# Substitutions in a nanobody designed against a Lachnospiraceae macro domain protein

The target was a macro domain-containing protein from unclassified Lachnospiraceae.

Target sequence: MVFTEVQEDLFQLPEDYYLAQCISSDFAFTSNTSQAFDKKYGTRSELKRRSMAGMSTAGTYPTVIQTDREPGDGQVFNLVTKEHYYGTTSYETLQQCLALMKERVINQRIEKLAMPQIGCDQDQLEWLKVSTLILKTFADVKNLEIMVCLP

Starting nanobody, numbered sequentially rather than by an antibody scheme: QVQLQESGGGLVQAGGSLRLSCAASGHIEDILLMGWFRQAPGKEREFVGAILWITGSTSYADSVKDRFTISRDNAKNTVYLEMNNLKPEDTAVYYCAAWTFDSDDDLWDEDDGYWGQGTQVTVSS

Here is the predicted structure of the unmutated complex.
């Protein structure tokens, strides 16, 4: 696994990148990061439609939900780390979400994963600790590039 | 399996500078994270700062932010703590610690880390 931190725009990355973010199960999308995902890809609208159709486990955390970058591609991982937007998340809960995402990465043979400094926006987790969890979780995943797009 | 040796401690006047070194040996290829902690007499050990070995990313305690800098020398397997504008409250035994990829899920757990013997830093007014 290759892990890099770069000054790149997450939303301008090539089409073969899967993207990741953290959200709450209420789908409030109140953070700058989640609002940017919704503006670019319609992520909040997609999640709400799937919840209303009974196709998702709304209110459940920790879990991971894949939504689209382009129609039908499933290239956005939404790490559900808390129930309410105003709630808190822990390193343990984030670790559980990362483990679930890892299973998807392996099973789908994903080679390129990109993210912002997840957990550090609204949840105020320390990036050094979060990046340590990411590195430990994905350490044994072969042929994976993880790119962190810095603000 | 990882051994850590601190050096560079001593006596310095307030406003002065010191550079601490922490040399790692043994099974160093598994090192994920290295950090500096300090303990003043009668107080609990407190976090000073850490560096992620692969990326070079650093984090610091608020009390030392902008005054202390952590760097690494991969060729020497050594981490440095550059301390500037030292204050009497920085007086403590400074410990180097390391965590590997084989550590338990609780990173930063003192029981899972490898620790040096410590080096005394004394800042006189």
């Amino acid at each position: 696994m290759v892990f890099t931190e770069v000054q790149e725009d997450l939303f301008q990355l090539p089409e073969d990148y899967y993207l990741a973010q953290c959200i709450s199960s209420d789908f409030a999308f109140t953070s700058n990061t989640s609002q940017a995902f919704d503006k670019k890809y319609g992520t909040r609208s997609e999640l709400k439609r799937r919840s209303m159709a009974g196709m998702s486990t709304a209110g459940t955390y920790p879990t991971v939900i894949q939504t689209d970058r382009e129609p039908g591609d499933g290239q956005v991982f939404n790490l559900v780390t808390k129930e309410h937007y105003y709630g808190t998340t822990s390193y343990e809960t984030l670790q559980q979400c990362l483990a679930l995402m890892k299973e998807r990465v392996i099973n789908q043979r994903i080679e390129k994963l990109a993210m912002p400094q997840i957990g550090c926006d609204q949840d105020q987790l320390e990036w050094l600790k979060v990046s340590t969890l990411i590195l430990k979780t994905f350490a044994d995943v072969k042929n994976l590039e993880i790119m962190v797009c810095l603000p | 399996q990882v051994q850590l040796q601190e050096s560079g401690g001593g006596l310095v006047q307030a406003g002065g500078s010191l550079r601490l070194s922490c040399a790692a040996s043994g099974h160093i290829e598994d090192i994920l994270l290295m950090g500096w902690f300090r303990q003043a007499p009668g107080k609990e050990r407190e976090f000073v700062g850490a560096i992620l070995w692969i990326t070079g990313s650093t984090s610091y305690a608020d009390s030392v932010k902008d005054r202390f800098t952590i760097s690494r020398d991969n060729a020497k397997n050594t981490v440095y703590l550059e301390m500037n504008n030292l204050k009497p409250e920085d007086t403590a035994v400074y410990y180097c610690a390391a965590w590997t990829f084989d550590s338990d899920d609780d990173l930063w757990d003192e029981d899972d880390g490898y620790w040096g013997q410590g080096t005394q830093v004394t800042v006189s007014s």

All structures and binding changes described here were predicted by computation, not observed experimentally.

## Step 1. p.Thr55Lys/p.Trp108Asp

After p.Thr55Lys/p.Trp108Asp, the nanobody was predicted to bind far more loosely. In the starting design, Thr55 in CDR2 had rested against target Phe3, and Trp108 in CDR3 against target Leu128 and Lys129. The variant could not be placed reliably. Charges may have suited these contacts poorly, but neither substitution could be blamed alone.

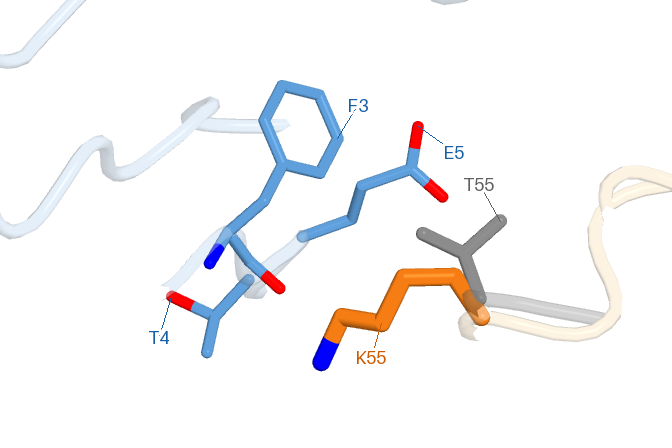
p.Thr55Lys laid onto the earlier pose near target Phe3, Thr4 and Glu5, with the old side chain gray, the new one orange and target residues blue. Throughout, dashed lines are the polar contacts of just the one model drawn; the text counts only contacts that most of the models share.

## Step 2. p.Ser57Thr/p.Trp108Phe

Predicted binding after p.Ser57Thr/p.Trp108Phe improved. Binder Ser57 had formed a hydrogen bond with target Glu5, whereas threonine, with its extra methyl group, lay against target Leu128. The smaller ring at binder position 108 retained target Lys129 but drew back from Leu128, and binder Ser103 gained a hydrogen bond to target Lys136. The contributions were inseparable, and the pair entered the working design.

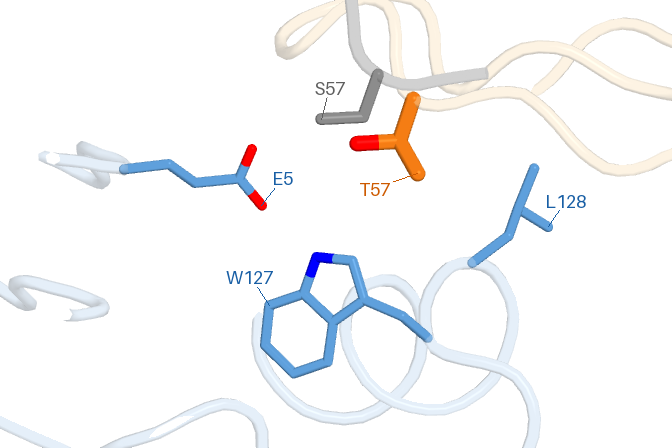
p.Ser57Thr with target Glu5, Trp127 and Leu128.

## Step 3. p.Leu107Phe

Versus the working design, p.Leu107Phe was predicted to bind better. Leucine at this CDR3 position had contacted target Lys129 and Thr132. Phenylalanine kept both and also reached target Tyr91 and Leu133, suggesting that its broad ring filled the space between these helical residues more completely. Although binder Phe108 loosened its contact with target Lys129, Phe107 was carried forward.

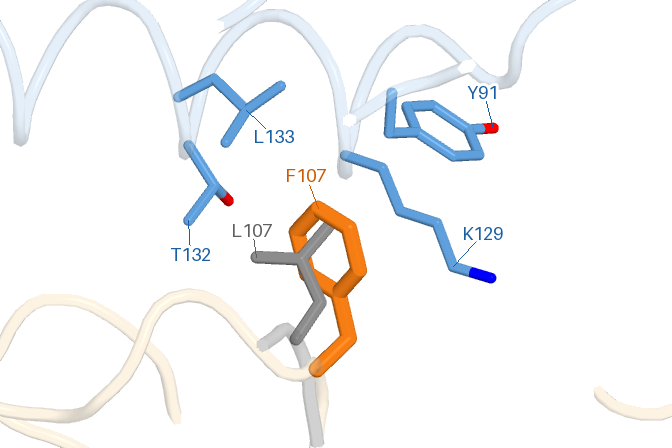
p.Leu107Phe with target Tyr91, Lys129, Thr132 and Leu133.

## Step 4. p.Ile51Gly/p.Thr55Tyr

The predicted effect of p.Ile51Gly/p.Thr55Tyr was weaker binding. Binder position 51 only grazed target Leu128 with either residue, while Tyr55 kept target Phe3 and added Leu135. Nearby, binder Leu52 traded target Ser131 for Leu128, and Thr57 formed a hydrogen bond with target Glu5. These contacts did not explain the decline. Glycine may have destabilized CDR2, but it was not tested alone. The pair was discarded.

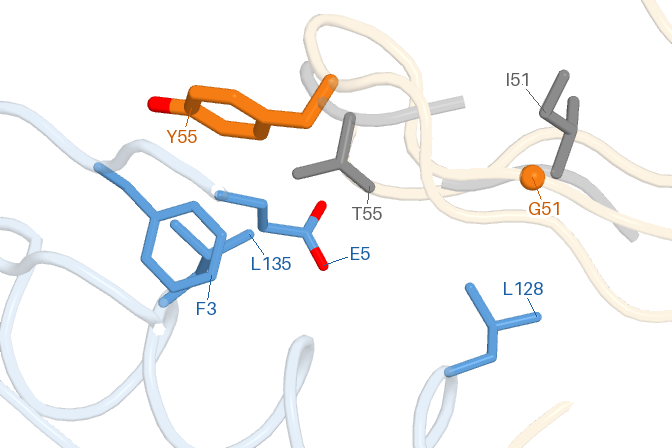
p.Ile51Gly/p.Thr55Tyr with target Phe3, Glu5, Leu128 and Leu135.

## Step 5. p.Asp105Gln

The p.Asp105Gln substitution hurt predicted binding. Asp105 in CDR3 had made a salt bridge with target Lys136 while touching and hydrogen bonding to target Gln95. Neutral glutamine managed only a backbone hydrogen bond with Lys136. Loss of the charge pair was a plausible cause, and aspartate was retained.

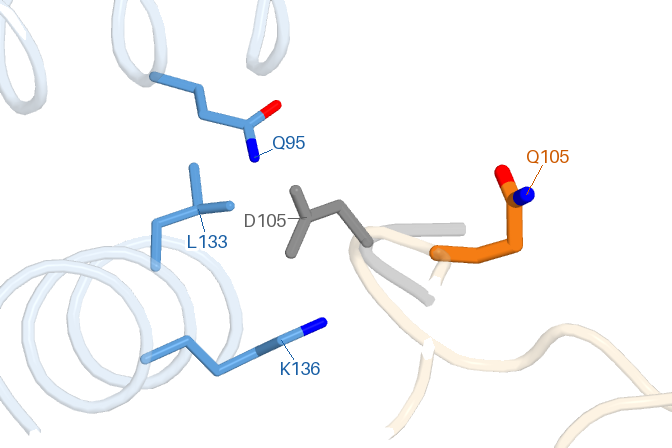
p.Asp105Gln with target Gln95, Leu133 and Lys136.

## Step 6. p.Leu32Gln

On this prediction, p.Leu32Gln made binding far weaker. Leu32 in CDR1 had nestled against Thr132, Leu135 and Lys136 on one face of a target helix, and with glutamine no dependable binding orientation emerged. Because the side chains are similar in size, the cost probably came from placing a polar amide on a largely nonpolar surface. Leucine stayed.

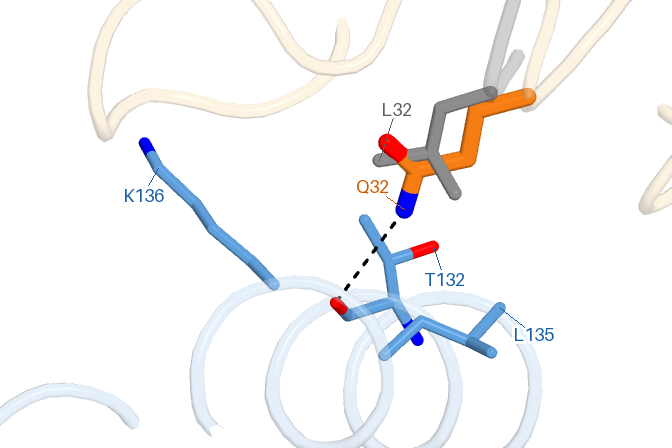
p.Leu32Gln with target Thr132, Leu135 and Lys136.

## Step 7. p.Ile54Lys

After p.Ile54Lys, the nanobody was expected to bind more loosely. Neither residue at this CDR2 position touched the target consistently, and the only difference was a new contact between binder Leu52 and target Leu128. The contacts left the result unexplained, and isoleucine was kept.

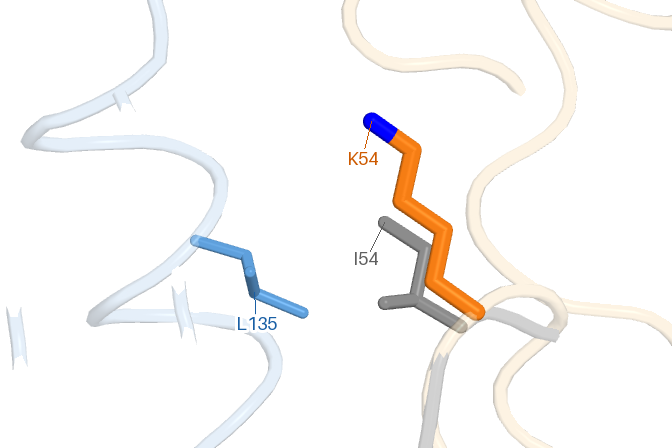
p.Ile54Lys with target Leu135.

## Step 8. p.Phe101Lys

Computed binding after p.Phe101Lys deteriorated sharply. Phe101 in CDR3 had covered target Leu135, Lys136 and Ala139, whereas lysine merely brushed Lys136. Binder Leu32 also lost target Leu135, and binder Ser59 and Asp104 lost hydrogen bonds to target Glu126 and Lys136, respectively.

New contacts from binder Ile54 to target Leu135, and hydrogen bonds from binder Thr55 and Thr57 to target Glu5, did not compensate. The ring appeared to anchor the interface, and a positive charge beside target Lys136 may have added repulsion. Phenylalanine remained.

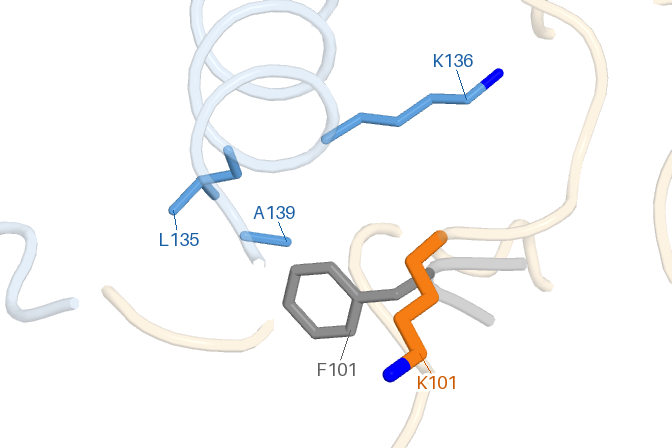
p.Phe101Lys with target Leu135, Lys136 and Ala139.

## Step 9. p.Ala50Ser/p.Phe107Val

Versus the working design, p.Ala50Ser/p.Phe107Val was predicted to bind far worse, and its position on the target was uncertain. Ala50 in CDR2 had been at the fringe of target Leu128, while binder Phe107 had spanned target Tyr91, Lys129, Thr132 and Leu133. Valine was probably too short for that span, although an effect of serine could not be excluded. Neither was adopted.

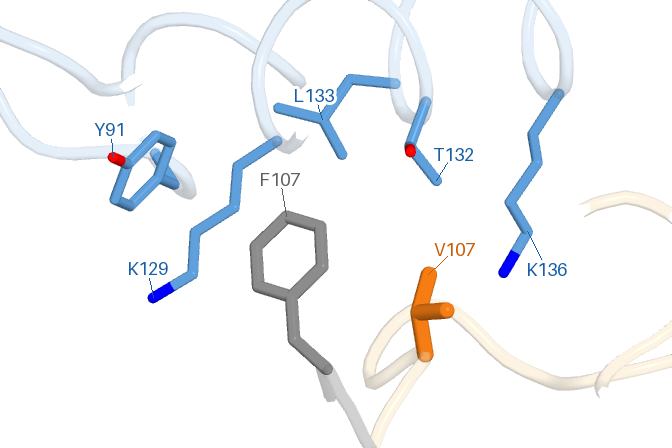
p.Phe107Val laid onto the earlier pose near target Tyr91, Lys129, Thr132, Leu133 and Lys136.

## Step 10. p.Leu52Phe

The expected effect of p.Leu52Phe was much weaker binding. Leu52 in CDR2 had fitted against target Ser131 and Leu135, and the variant yielded no trustworthy complex. Both side chains are hydrophobic, so the larger, rigid ring may simply have lacked room beside the helix. Leucine was retained.

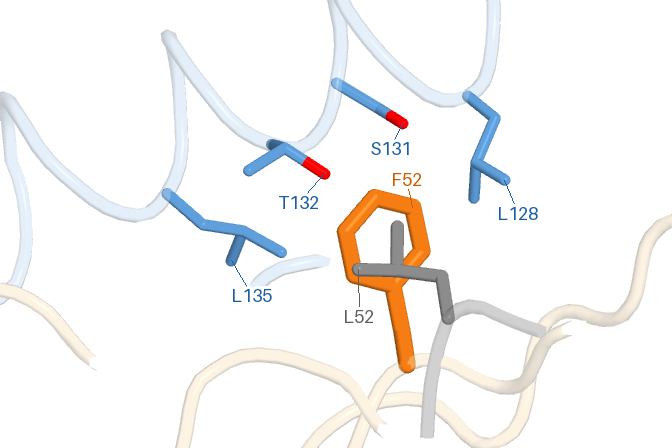
p.Leu52Phe with target Leu128, Ser131, Thr132 and Leu135.

## Step 11. p.Phe108Tyr

The p.Phe108Tyr substitution helped binding in the model. Binder Phe108 had only skimmed target Leu128 and Lys129, whereas tyrosine settled against Lys129. No hydrogen bond was identified for the added hydroxyl, so the gain may have reflected better seating of the ring along the lysine. Tyr108 joined the working design.

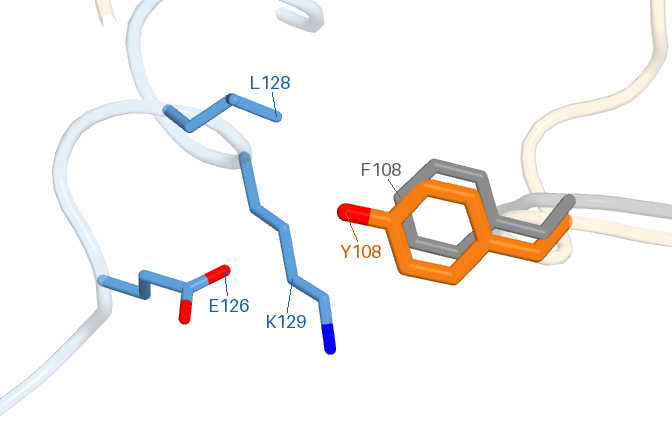
p.Phe108Tyr with target Glu126, Leu128 and Lys129.

## Step 12. p.Leu33Ile

On this prediction, p.Leu33Ile left binding about the same. The CDR1 side chain switched from target Leu128 to Thr132, while binder Thr55 and Thr57 gained contacts with target Glu5 and Trp127, respectively. The isomers seemed to offer comparable nonpolar surfaces, and the working design kept leucine.

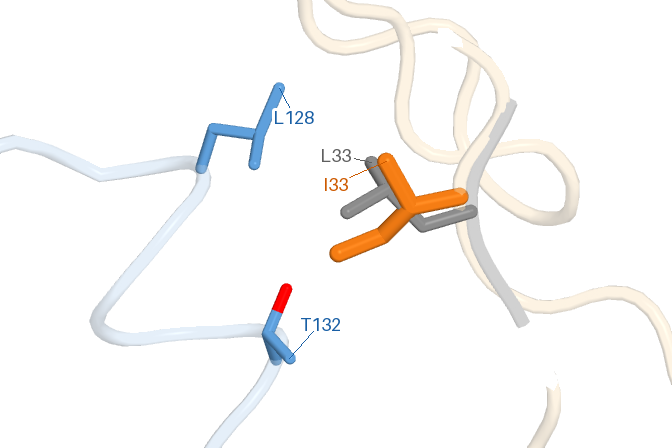
p.Leu33Ile with target Leu128 and Thr132.

## Step 13. p.Ser59Arg

After p.Ser59Arg, the nanobody was predicted to bind much more loosely. Ser59 in CDR2 had lain against target Leu128 and formed a hydrogen bond with Glu126. Arginine might in principle have paired with that glutamate, but no reliable arrangement was found, possibly because it was too bulky for so close an approach. Serine stayed.

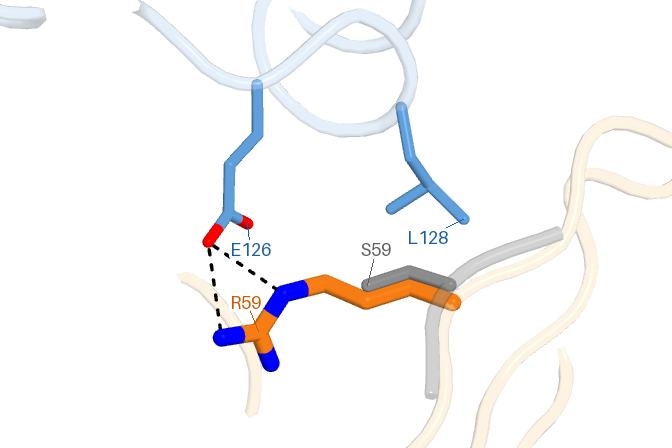
p.Ser59Arg with target Glu126 and Leu128.

## Step 14. p.Leu32Glu/p.Phe107Leu

Modelled binding after p.Leu32Glu/p.Phe107Leu deteriorated greatly, leaving the complex poorly defined. Binder Leu32 had contacted target Thr132, Leu135 and Lys136, and Phe107 had extended to target Tyr91 and Leu133. Leu107 had supported a complex in earlier designs, whereas polar Gln32 had not. Glutamate was therefore the likelier main cause, though it was not isolated. Both were discarded.

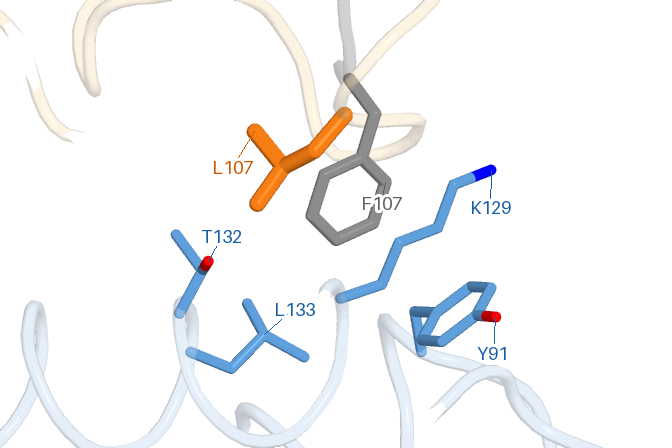
p.Phe107Leu with target Tyr91, Lys129, Thr132 and Leu133.

## Step 15. p.Thr57Glu

Versus the working design, p.Thr57Glu bound far worse in the prediction, which could not position it with confidence. Binder Thr57 had leaned on target Leu128, and in some variants had hydrogen bonded to target Glu5. A longer, acidic side chain probably suited neither the leucine nor the like charge nearby. Threonine was kept.

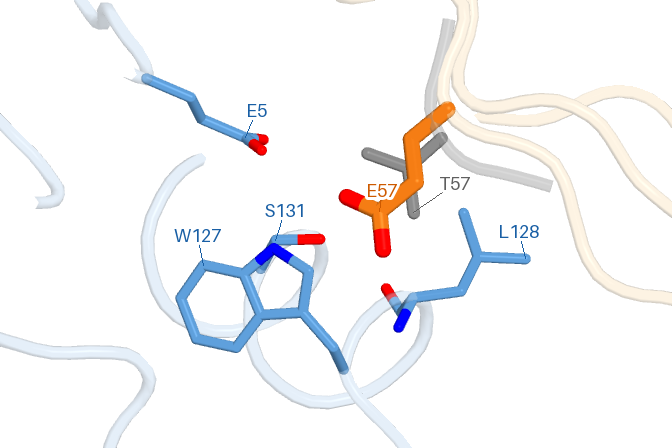
p.Thr57Glu with target Glu5, Trp127, Leu128 and Ser131.

## Step 16. p.Gly113Ala

The predicted effect of p.Gly113Ala was neither stronger nor weaker binding. This CDR3 position made no lasting target contact with either residue, which presumably explained its tolerance. Binder Thr55 gained contact with target Glu5, and Tyr108 with target Leu128, without evident benefit. Glycine remained.

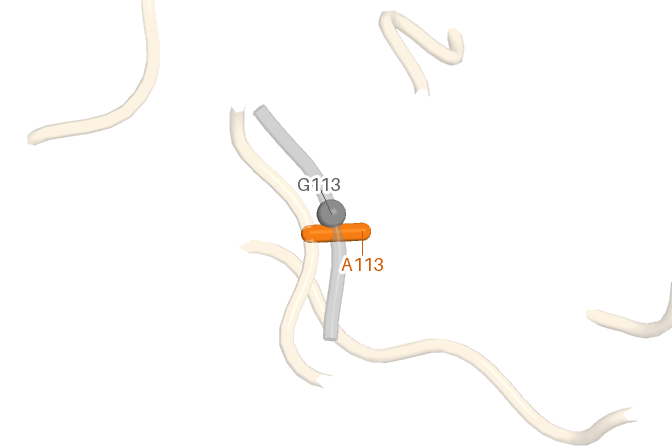
p.Gly113Ala, with no target residue close enough to be drawn.

## Step 17. p.Asp105Gly

The p.Asp105Gly substitution hurt computed binding. In the working design at this stage, Asp105 touched target Leu133 and formed its salt bridge with Lys136. Glycine kept neither, and binder Asp104 lost its backbone hydrogen bond to that lysine. Added loop flexibility may have contributed, but the similar result with glutamine pointed to the missing charge. Aspartate was retained.

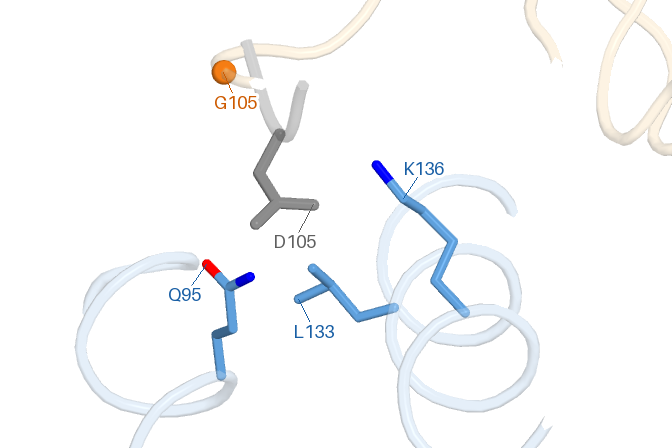
p.Asp105Gly with target Gln95, Leu133 and Lys136.

## The resulting design and the preferences of the target

The best design emerged from step 11 and carried p.Ser57Thr/p.Leu107Phe/p.Trp108Tyr relative to the start. It was predicted to bind far better than the starting nanobody, with a confidently modelled interface.

Final sequence: QVQLQESGGGLVQAGGSLRLSCAASGHIEDILLMGWFRQAPGKEREFVGAILWITGTTSYADSVKDRFTISRDNAKNTVYLEMNNLKPEDTAVYYCAAWTFDSDDDFYDEDDGYWGQGTQVTVSS

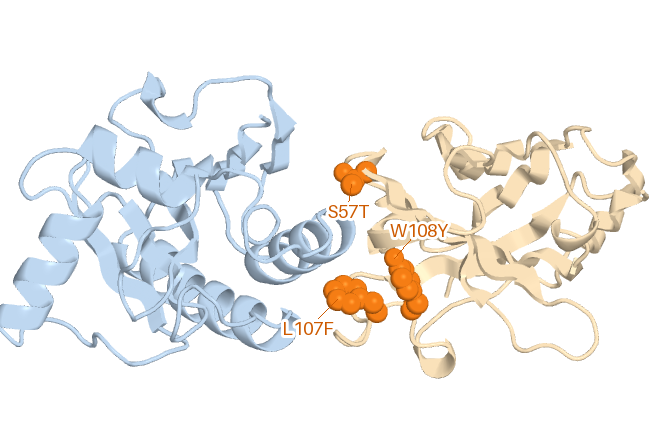
The whole final complex, with the target pale blue, the binder pale orange and side chains that differ from the start as orange spheres.

The interface centred on the target helix bearing Leu128, Lys129, Thr132, Leu135 and Lys136. Around target Leu135, the predictions favored nonpolar binder side chains of suitable size: leucine at 32 and 52 and phenylalanine at 101. They also favored phenylalanine at 107, reaching target Tyr91 and Leu133, and tyrosine at 108, against target Lys129. Binder position 33 accepted leucine or isoleucine.

Among polar contacts, the predictions favored binder Asp105 opposite target Lys136, alongside backbone hydrogen bonds involving binder Ser103 and Asp104. Compact residues suited the approach to target Leu128, namely binder Thr57 and Ser59, the latter also bonding to target Glu126. Binder Thr55 remained against target Phe3, although its alternatives were tried only in pairs.

The predictions disfavored polar or charged replacements at binder positions 32 and 101, an aromatic ring at 52, long charged side chains at 57 and 59, and loss of the acid at 105. Lysine at 54 was also unfavorable, despite making no steady contact with the target.